A tyrosine on a loop, right beside a second tyrosine on a strand, is the landmark of this site on ribosome-recycling factor from Clostridia. The site also includes threonines, a methionine, a helical aspartate and another loop bearing a tyrosine and an aspartate.

Target sequence: MKFETAHTKEKMQKSVAAFESNLSTIRASQANAAVVSKVTFEYYGTPTRIVDMASVSVSDAKTLTISPYDRSTLKEMVKAIYASDIGITPTDDGTVIRLIFPQLTEEHRKSLAKQIQKTAEDARVAIRNIRRDANEEIKKAKKDGDMTEDEQKSSEKSVQDLTDTFIKEIDSITAKKEKEIMQI

The starting design is a 93-residue minibinder: GDYELIYRYRYGEDEEKSKEILELAEKILKELPDAKVVEEKPTEFDLPNAKEPVEATVYIIEFKYKGKKYRLILKLDKENKVLLMLNFILLNQ

A model of the two together, with the target as the first chain:
Amino acid sequence: MKFETAHTKEKMQKSVAAFESNLSTIRASQANAAVVSKVTFEYYGTPTRIVDMASVSVSDAKTLTISPYDRSTLKEMVKAIYASDIGITPTDDGTVIRLIFPQLTEEHRKSLAKQIQKTAEDARVAIRNIRRDANEEIKKAKKDGDMTEDEQKSSEKSVQDLTDTFIKEIDSITAKKEKEIMQI
Amino acid sequence: GDYELIYRYRYGEDEEKSKEILELAEKILKELPDAKVVEEKPTEFDLPNAKEPVEATVYIIEFKYKGKKYRLILKLDKENKVLLMLNFILLNQ
């Protein structure tokens, strides 16, 4: 009787999903338009969202550019951004408003890289523990007479192939996250 | 916010739409008994490729329709021929 790998695969899939969730909590600050989406200013007696009266664009990895459709609103928008909780002091040239987001220091990048690698190693350990549990089940089934020696070998190979697949997936996800951090 | 934006027009968009908006604003003022211009102020507007702002007038029109309160904030050029900006909003409460 061959070992059914579906349950082992499901456990490994859940471990990779948990790994991805943990990696998502490792963030680098960068410019994005959502930061100003709730900021309002006074426009002729009406609290008005900046995004309704300006083009908001990411001009590079650390710069958000806000171009008012009506330049008479520029000073009120700057005032509203300055008074908001976003923690970035706006600058303007009389025409557009720029928000400069903080750069990561090299020290911070190294700390994030260490955190990424530790998280990945914990995930690899989890995959290998699932492999060990599956191989113990296979060994017991053979000992109990439910599996031949040839079926044991085939089952252990299937579990190892799953292990190799999910380890490679963890490595790929890790490399992609590290590349993201180095490009900021 | 305390409002819902229903429609916005920006200078340089569909010229047929701008004419419809001006006609609608006139119709609202003529036909709805509670409709009125609550504010009329001189202002300026930056046209594309203009070296300096042009003179404009902002009009704020308030009206009620089917139990709801609305505001039109229109910027027109000084001759009231060109629609420069419109915000059409539903006022909460």

The binder meets the target mainly with its strands. Its Val58, Ile60, Ile73 and Lys75 gather around the landmark, target Tyr44, while its first strand runs past target Thr46, Asp52 and Tyr69. All structures and changes in binding described here come from computational assessment of predicted complexes, and none is measured. Substitutions always refer to the binder, and each is judged against the working design, the highest-ranked sequence up to that point.

## Design 1: p.Ala50Ser

Binder Ala50 lies in a loop and has no consistent contact with the target. With serine there, the design ranks about the same, and alanine stays. Serine finds no lasting partner either, so the added hydroxyl probably has little to act on. Elsewhere, binder Lys75 stops packing against target Asp70, at no evident cost.

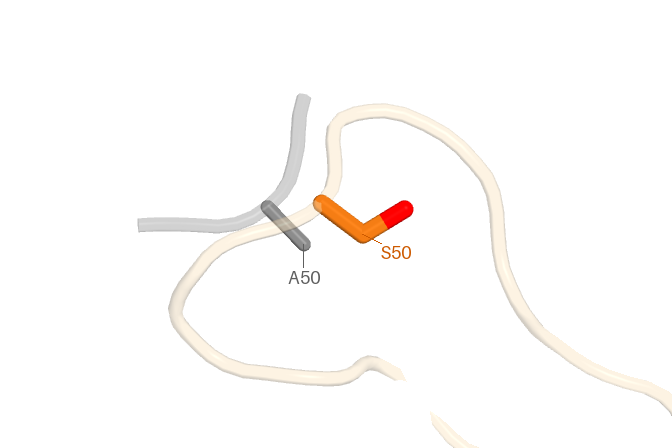
The p.Ala50Ser substitution, with the old side chain gray and the new one orange; target residues are blue in close-ups, but none is near enough to appear here. Throughout, dashed lines are the polar contacts of just the one model drawn; some don't hold up in repeat predictions, and the text doesn't count them.

## Design 2: p.Leu5Arg

On the binder's first strand, Leu5 rests against target Asp52. Arginine in its place ranks lower and is not kept. A positive side chain near an aspartate looks attractive, but the variant has no reliably predicted binding geometry, so its contacts cannot explain the result.

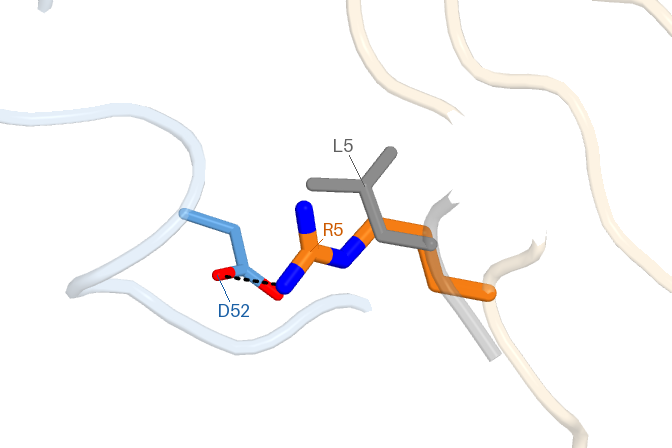
The p.Leu5Arg substitution beside target Asp52.

## Design 3: p.Arg8Lys

Binder Arg8, also on the first strand, hydrogen-bonds to the backbone of target Asp52 and leans on target Tyr69. When lysine replaces it, the modelled interface improves, and this becomes the working design.

Lys8 lies against Asp52 and forms a salt bridge with it. The binder also shifts, bringing its Glu40, Leu84 and Leu86 against target Tyr44, Met53 and Tyr43, respectively, while its Tyr3 loses contact with target Thr48 and hydrogen bonds to target Arg49 and Asp52. Both side chains are positive, so the gain probably reflects where the charge sits and how the binder settles.

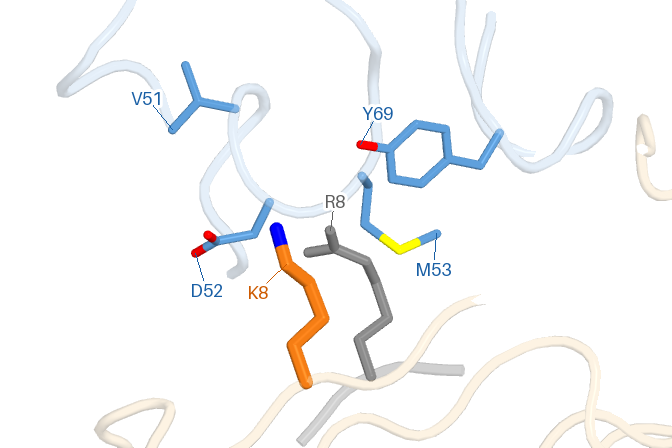
The p.Arg8Lys substitution with target Val51, Asp52, Met53 and Tyr69.

## Design 4: p.Arg71Tyr

Both chains have an Arg71. The binder's, on the fourth strand, donates a hydrogen bond to target Thr46. Changed to tyrosine, it gives a design predicted to bind far worse, and arginine remains. The complex can no longer be modelled with confidence. Tyrosine can form hydrogen bonds, but its rigid ring may be unable to put a donor where flexible arginine does.

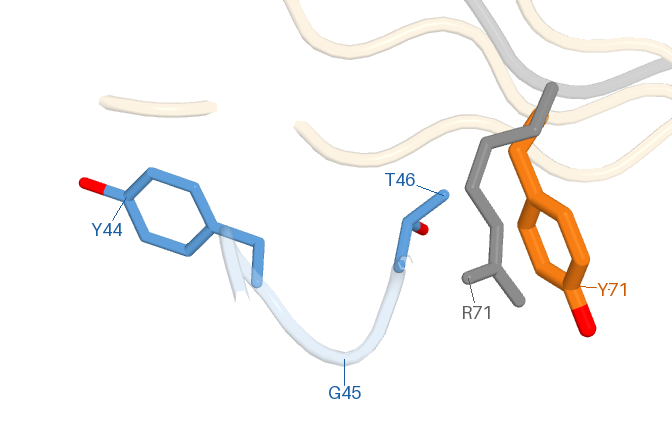
The p.Arg71Tyr substitution near target Tyr44, Gly45 and Thr46.

## Design 5: p.Leu5Tyr

Here binder Leu5, the first-strand neighbour of target Asp52, becomes aromatic. The design ranks far lower and is set aside. Its placement on the target is uncertain, which leaves only a tentative reading: a broad ring may fit poorly where leucine's compact, branched shape is accommodated.

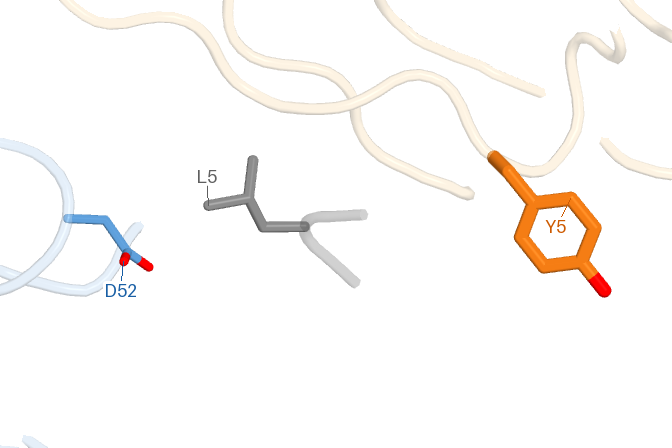
The p.Leu5Tyr variant laid onto the earlier design's pose, with target Asp52.

## Design 6: p.Arg71Leu

Leucine takes the place of binder Arg71, the fourth-strand partner of target Thr46. The modelled interface deteriorates sharply, so the working design is unchanged. No dependable arrangement of the two chains emerges. Leucine's side chain cannot hydrogen-bond at all, and taken with the tyrosine result, this suggests a need for arginine's reach and charged, hydrogen-donating tip.

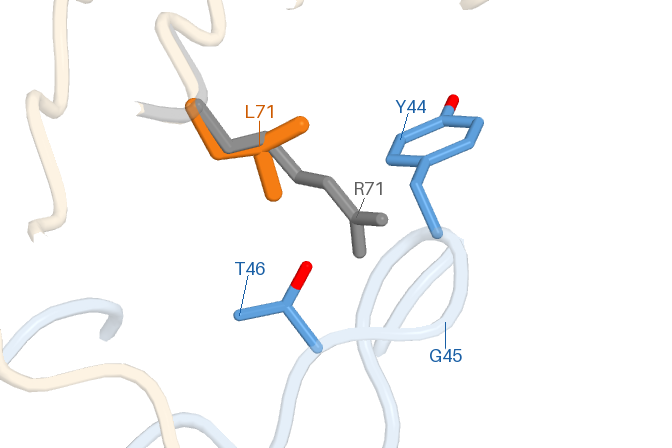
The p.Arg71Leu variant laid onto the earlier design's pose, with target Tyr44, Gly45 and Thr46.

## Design 7: p.Leu5Gln

This substitution offers target Asp52 a neutral amide in place of binder Leu5. Predicted binding is far worse, and leucine is retained. Again the binder cannot be placed reliably. Charged, aromatic and neutral polar replacements have each fallen below leucine, hinting that its nonpolar shape matters more than offering the aspartate a polar partner.

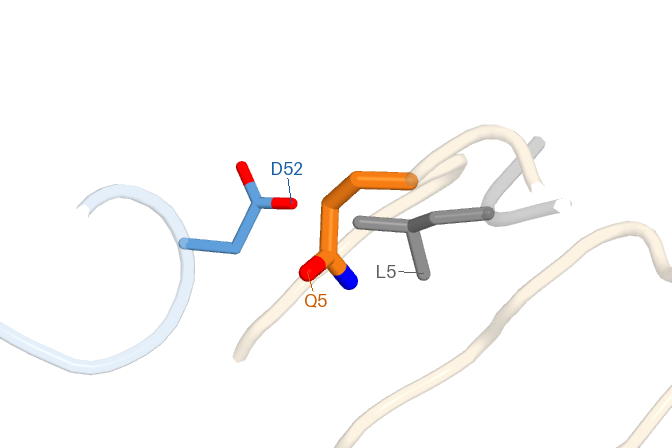
The p.Leu5Gln substitution next to target Asp52.

## Design 8: p.Asp46Gln

Binder Asp46 sits in a loop, where it touches target Arg71, forms a salt bridge with it, and shares a backbone hydrogen bond with target Tyr69. Glutamine removes the charge. The design ranks higher, and the substitution is carried forward alongside Lys8.

Gln46 still lies against target Arg71, and their backbones now hydrogen-bond; it also has a backbone hydrogen bond to target Asp70. Binder Tyr11 gains contact with target Tyr69, and binder Thr43 hydrogen-bonds to target Tyr44 as binder Glu40 leaves it. The rearranged hydrogen bonding plausibly outweighs the salt bridge, an interaction often worth little when exposed to water.

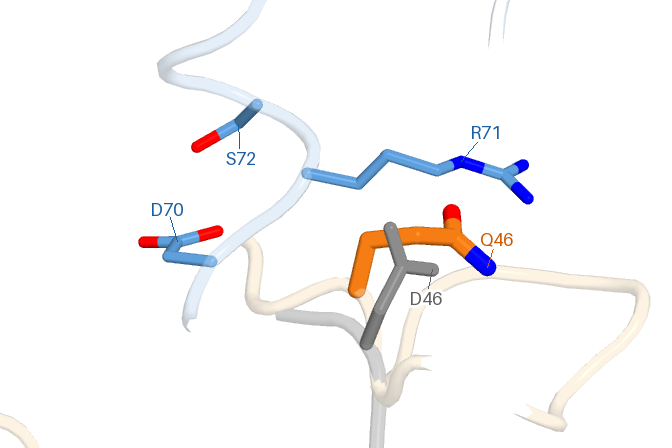
The p.Asp46Gln substitution, the old binder laid onto the new pose, with target Asp70, Arg71 and Ser72.

## Design 9: p.Phe88Thr

On the fifth strand, binder Phe88 lies across target Thr46 and Thr48. Threonine here sends the design far down the ranking, and it is dropped. The prediction yields no trustworthy complex. Threonine generally suits strands, but it is probably too small to replace the surface that an aromatic ring presents to the target's threonines.

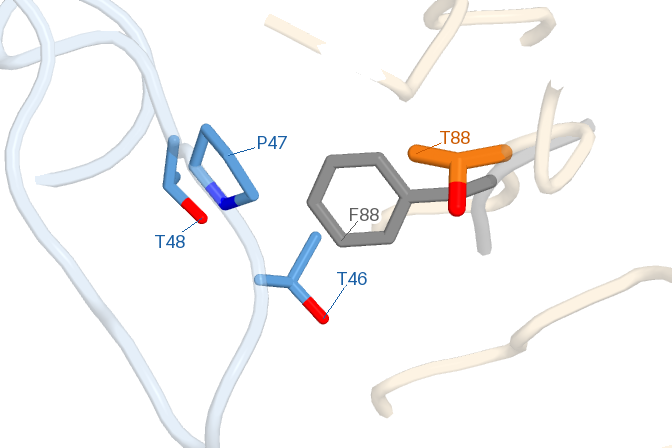
The p.Phe88Thr substitution with target Thr46, Pro47 and Thr48.

## Design 10: p.Ile60Trp

Binder Ile60, on the third strand, supports target Tyr44. With tryptophan at this position the design is predicted to bind far worse, so isoleucine stays. How the variant would dock is unresolved. A reasonable inference is that the bulky indole takes up room the target's tyrosine needs.

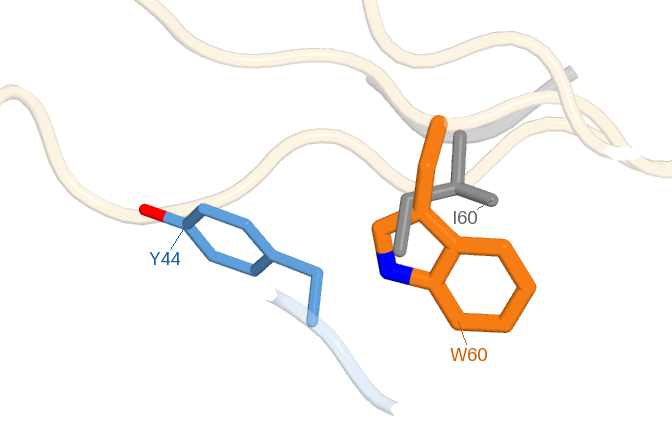
The p.Ile60Trp substitution beside target Tyr44.

## Design 11: p.Lys75Thr

From the fourth strand, binder Lys75 lies along target Tyr44, hydrogen-bonds to it, and forms a salt bridge with target Asp70. The much shorter threonine replaces it. The modelled interface improves, and Thr75 joins Lys8 and Gln46 in the working design.

Thr75 itself only grazes target Tyr43, but the binder repositions. Its Arg10 hydrogen-bonds to target Tyr69, its Glu39 meets target Tyr44, and its Thr43 moves its hydrogen bond from target Tyr44 to Asp70. Binder Tyr11 and Phe45 lose touch with target Tyr69 and Asp70, respectively. Removing a long side chain seems to let its neighbours fit better, even though that side chain had good contacts of its own.

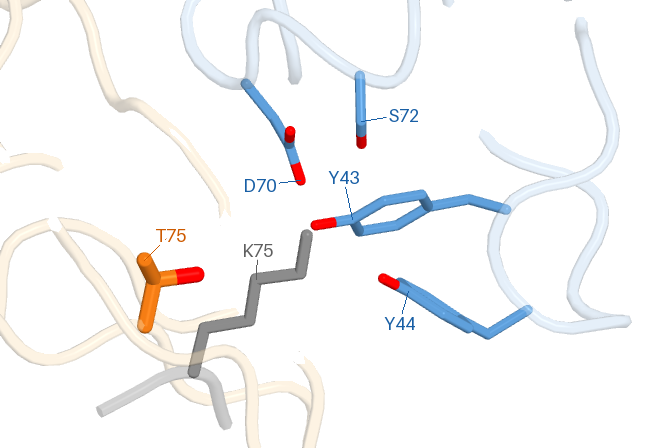
The p.Lys75Thr substitution with target Tyr43, Tyr44, Asp70 and Ser72.

## Design 12: p.Ile73Leu

Binder Ile73, on the fourth strand, now contacts target Tyr43. Its isomer leucine ranks lower and is not adopted. Leu73 reaches both Tyr43 and Tyr44 of the target, while binder Glu39 loses contact with Tyr44. Moving the branch point may disturb the fit around that ring, and it gives up the beta-branching that favors strands.

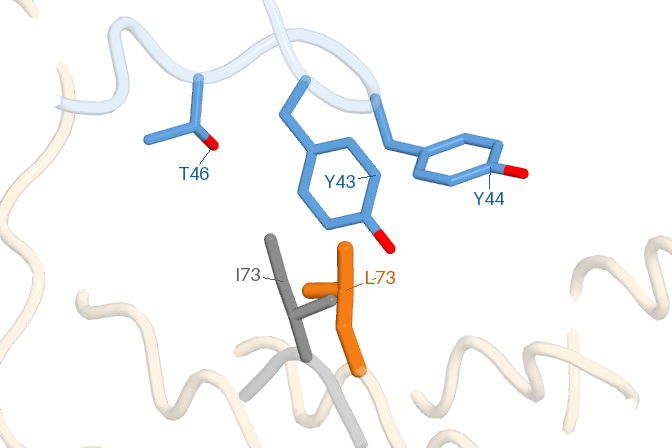
The p.Ile73Leu substitution with target Tyr43, Tyr44 and Thr46.

## Design 13: p.Phe45Met

Binder Phe45, on the second strand, sits against target Tyr69. Methionine leaves the ranking essentially level, and the working design keeps phenylalanine. Met45 touches target Tyr69 and Asp70, and binder Gln46 regains contact with target Arg71. A flexible nonpolar side chain can apparently stand in for the ring, although the added contacts bring no clear advantage.

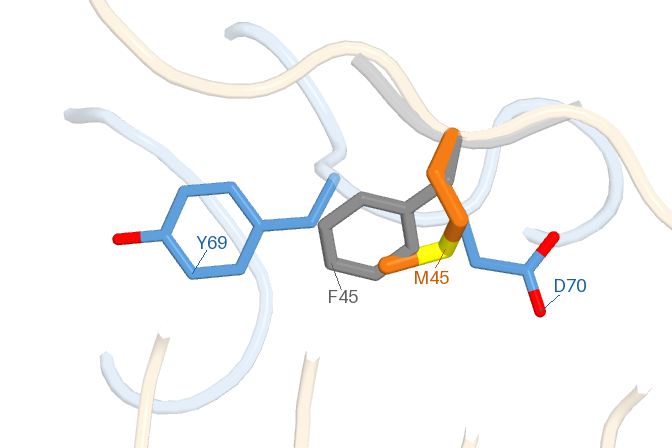
The p.Phe45Met substitution near target Tyr69 and Asp70.

## Design 14: p.Phe88Tyr

This substitution adds a hydroxyl to binder Phe88, the fifth-strand ring covering target Thr46 and Thr48. Predicted binding is about the same, and the change is not carried forward. Tyr88 keeps the contact with Thr46 but not with Thr48. Set beside the threonine variant, this suggests that the ring's bulk matters and the hydroxyl is merely tolerated.

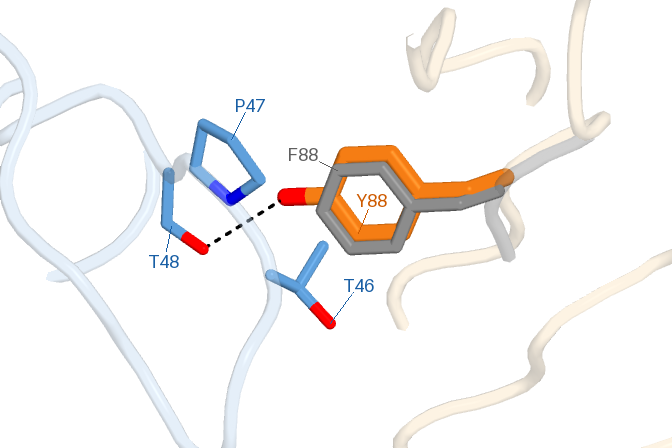
The p.Phe88Tyr substitution with target Thr46, Pro47 and Thr48.

## Design 15: p.Phe45Arg

Arginine replaces binder Phe45, the second-strand residue facing target Tyr69. The design ranks far lower and is discarded. Arg45 still touches Tyr69 and even hydrogen-bonds to its backbone, but binder Pro48 loses its contact with that tyrosine. Since methionine is tolerated, the likely trouble is a charge in a nonpolar contact, where shedding water is costly.

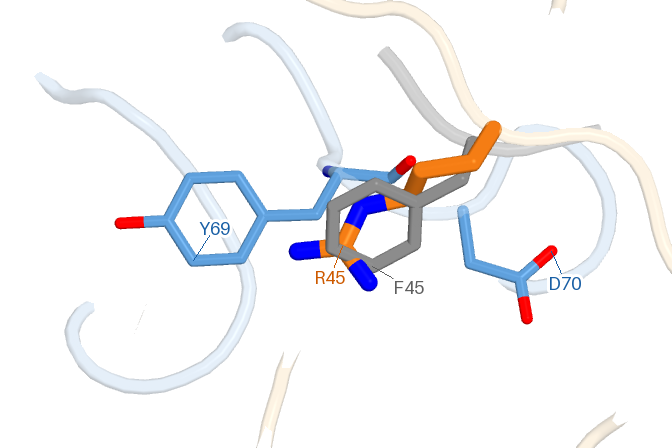
The p.Phe45Arg substitution near target Tyr69 and Asp70.

## Design 16: p.Leu86Glu

Binder Leu86, on the fifth strand, makes a hydrophobic contact with target Met53. With glutamate, the modelled interface deteriorates greatly, and leucine remains. Glu86 only brushes target Thr48 and Met53. Binder Phe88 also loses target Thr48, though binder Phe45 gains target Asp70. A carboxylate is a poor partner for methionine, and repulsion from nearby target Asp52 may add to the penalty.

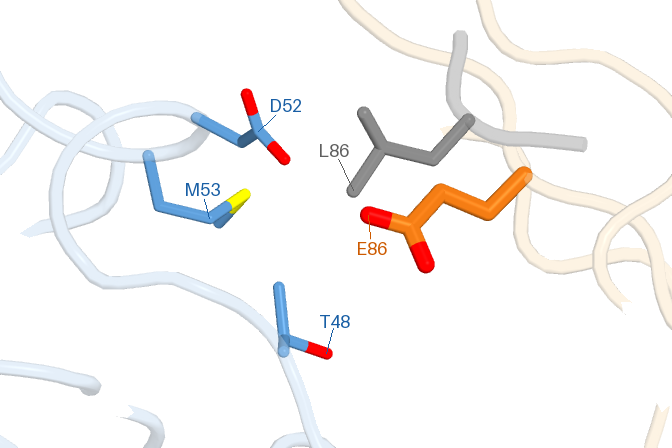
The p.Leu86Glu substitution with target Thr48, Asp52 and Met53.

## Design 17: p.Leu5Arg

Binder Leu5 still rests against target Asp52, and arginine now replaces it in a sequence containing Lys8, Gln46 and Thr75. The design is predicted to bind worse and is not kept.

This time the contacts can be read. Arg5 lies against Asp52 and forms a salt bridge with it, and binder Met85 and Ile89 meet target Met53 and Thr46, respectively. However, binder Leu84 and Leu86 both leave Met53, and binder Pro48 leaves target Tyr69. The salt bridge apparently fails to repay the disturbed packing, in keeping with leucine's lead over every replacement tried.

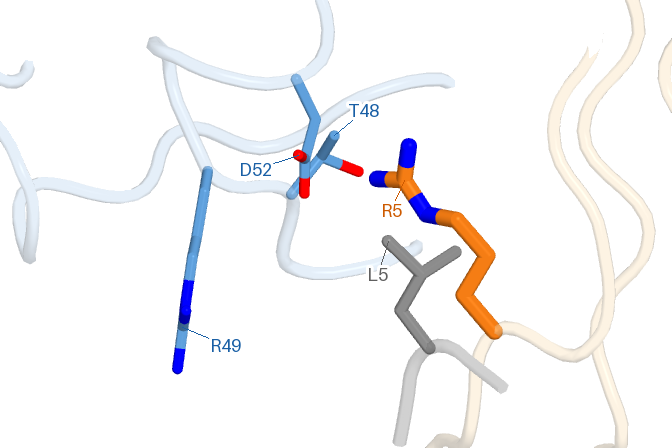
The p.Leu5Arg substitution with target Thr48, Arg49 and Asp52.

## The resulting design

The best design overall carries p.Arg8Lys, p.Asp46Gln and p.Lys75Thr. It ranks far higher than the start, and its interface is predicted with confidence.

Its sequence is: GDYELIYKYRYGEDEEKSKEILELAEKILKELPDAKVVEEKPTEFQLPNAKEPVEATVYIIEFKYKGKKYRLILTLDKENKVLLMLNFILLNQ

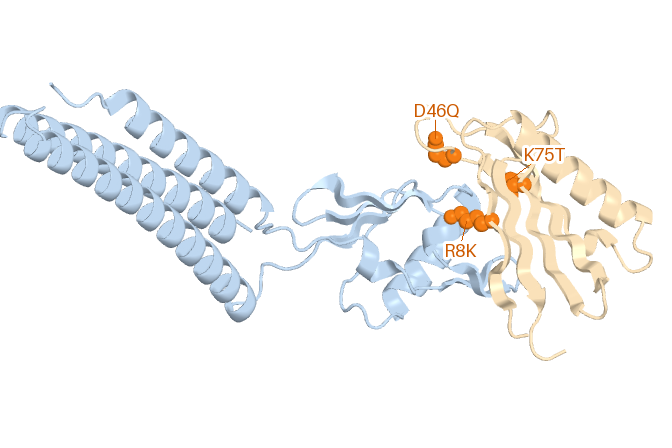
The whole final complex, with the target pale blue, the binder pale orange and side chains that differ from the start as orange spheres.

## What this target wants from a binder

The predictions favor a sheet with well-fitted nonpolar side chains. Around target Tyr43 and Tyr44, they prefer compact, beta-branched binder residues: Ile60, Ile73 and a short Thr75. Target Tyr69 suits phenylalanine or methionine at binder position 45, target Met53 suits leucine at 86, and target Thr46 suits an aromatic ring at 88. Binder position 5 does best as leucine, despite facing an aspartate.

The favored polar residues are precisely placed. Binder Lys8 pairs with target Asp52, and binder Arg71 hydrogen-bonds to target Thr46 and the backbone of target Tyr44. Neutral glutamine is preferred to aspartate at binder position 46, whose backbone pairs with that of target Tyr69 in the final complex.

The predictions disfavor arginine at binder positions 5 and 45, glutamate at 86, tryptophan's bulk at 60, leucine at 73, a small side chain at 88, and tyrosine or leucine at 71. Above all, they argue against adding a salt bridge or hydrogen bond at the expense of the packing around it.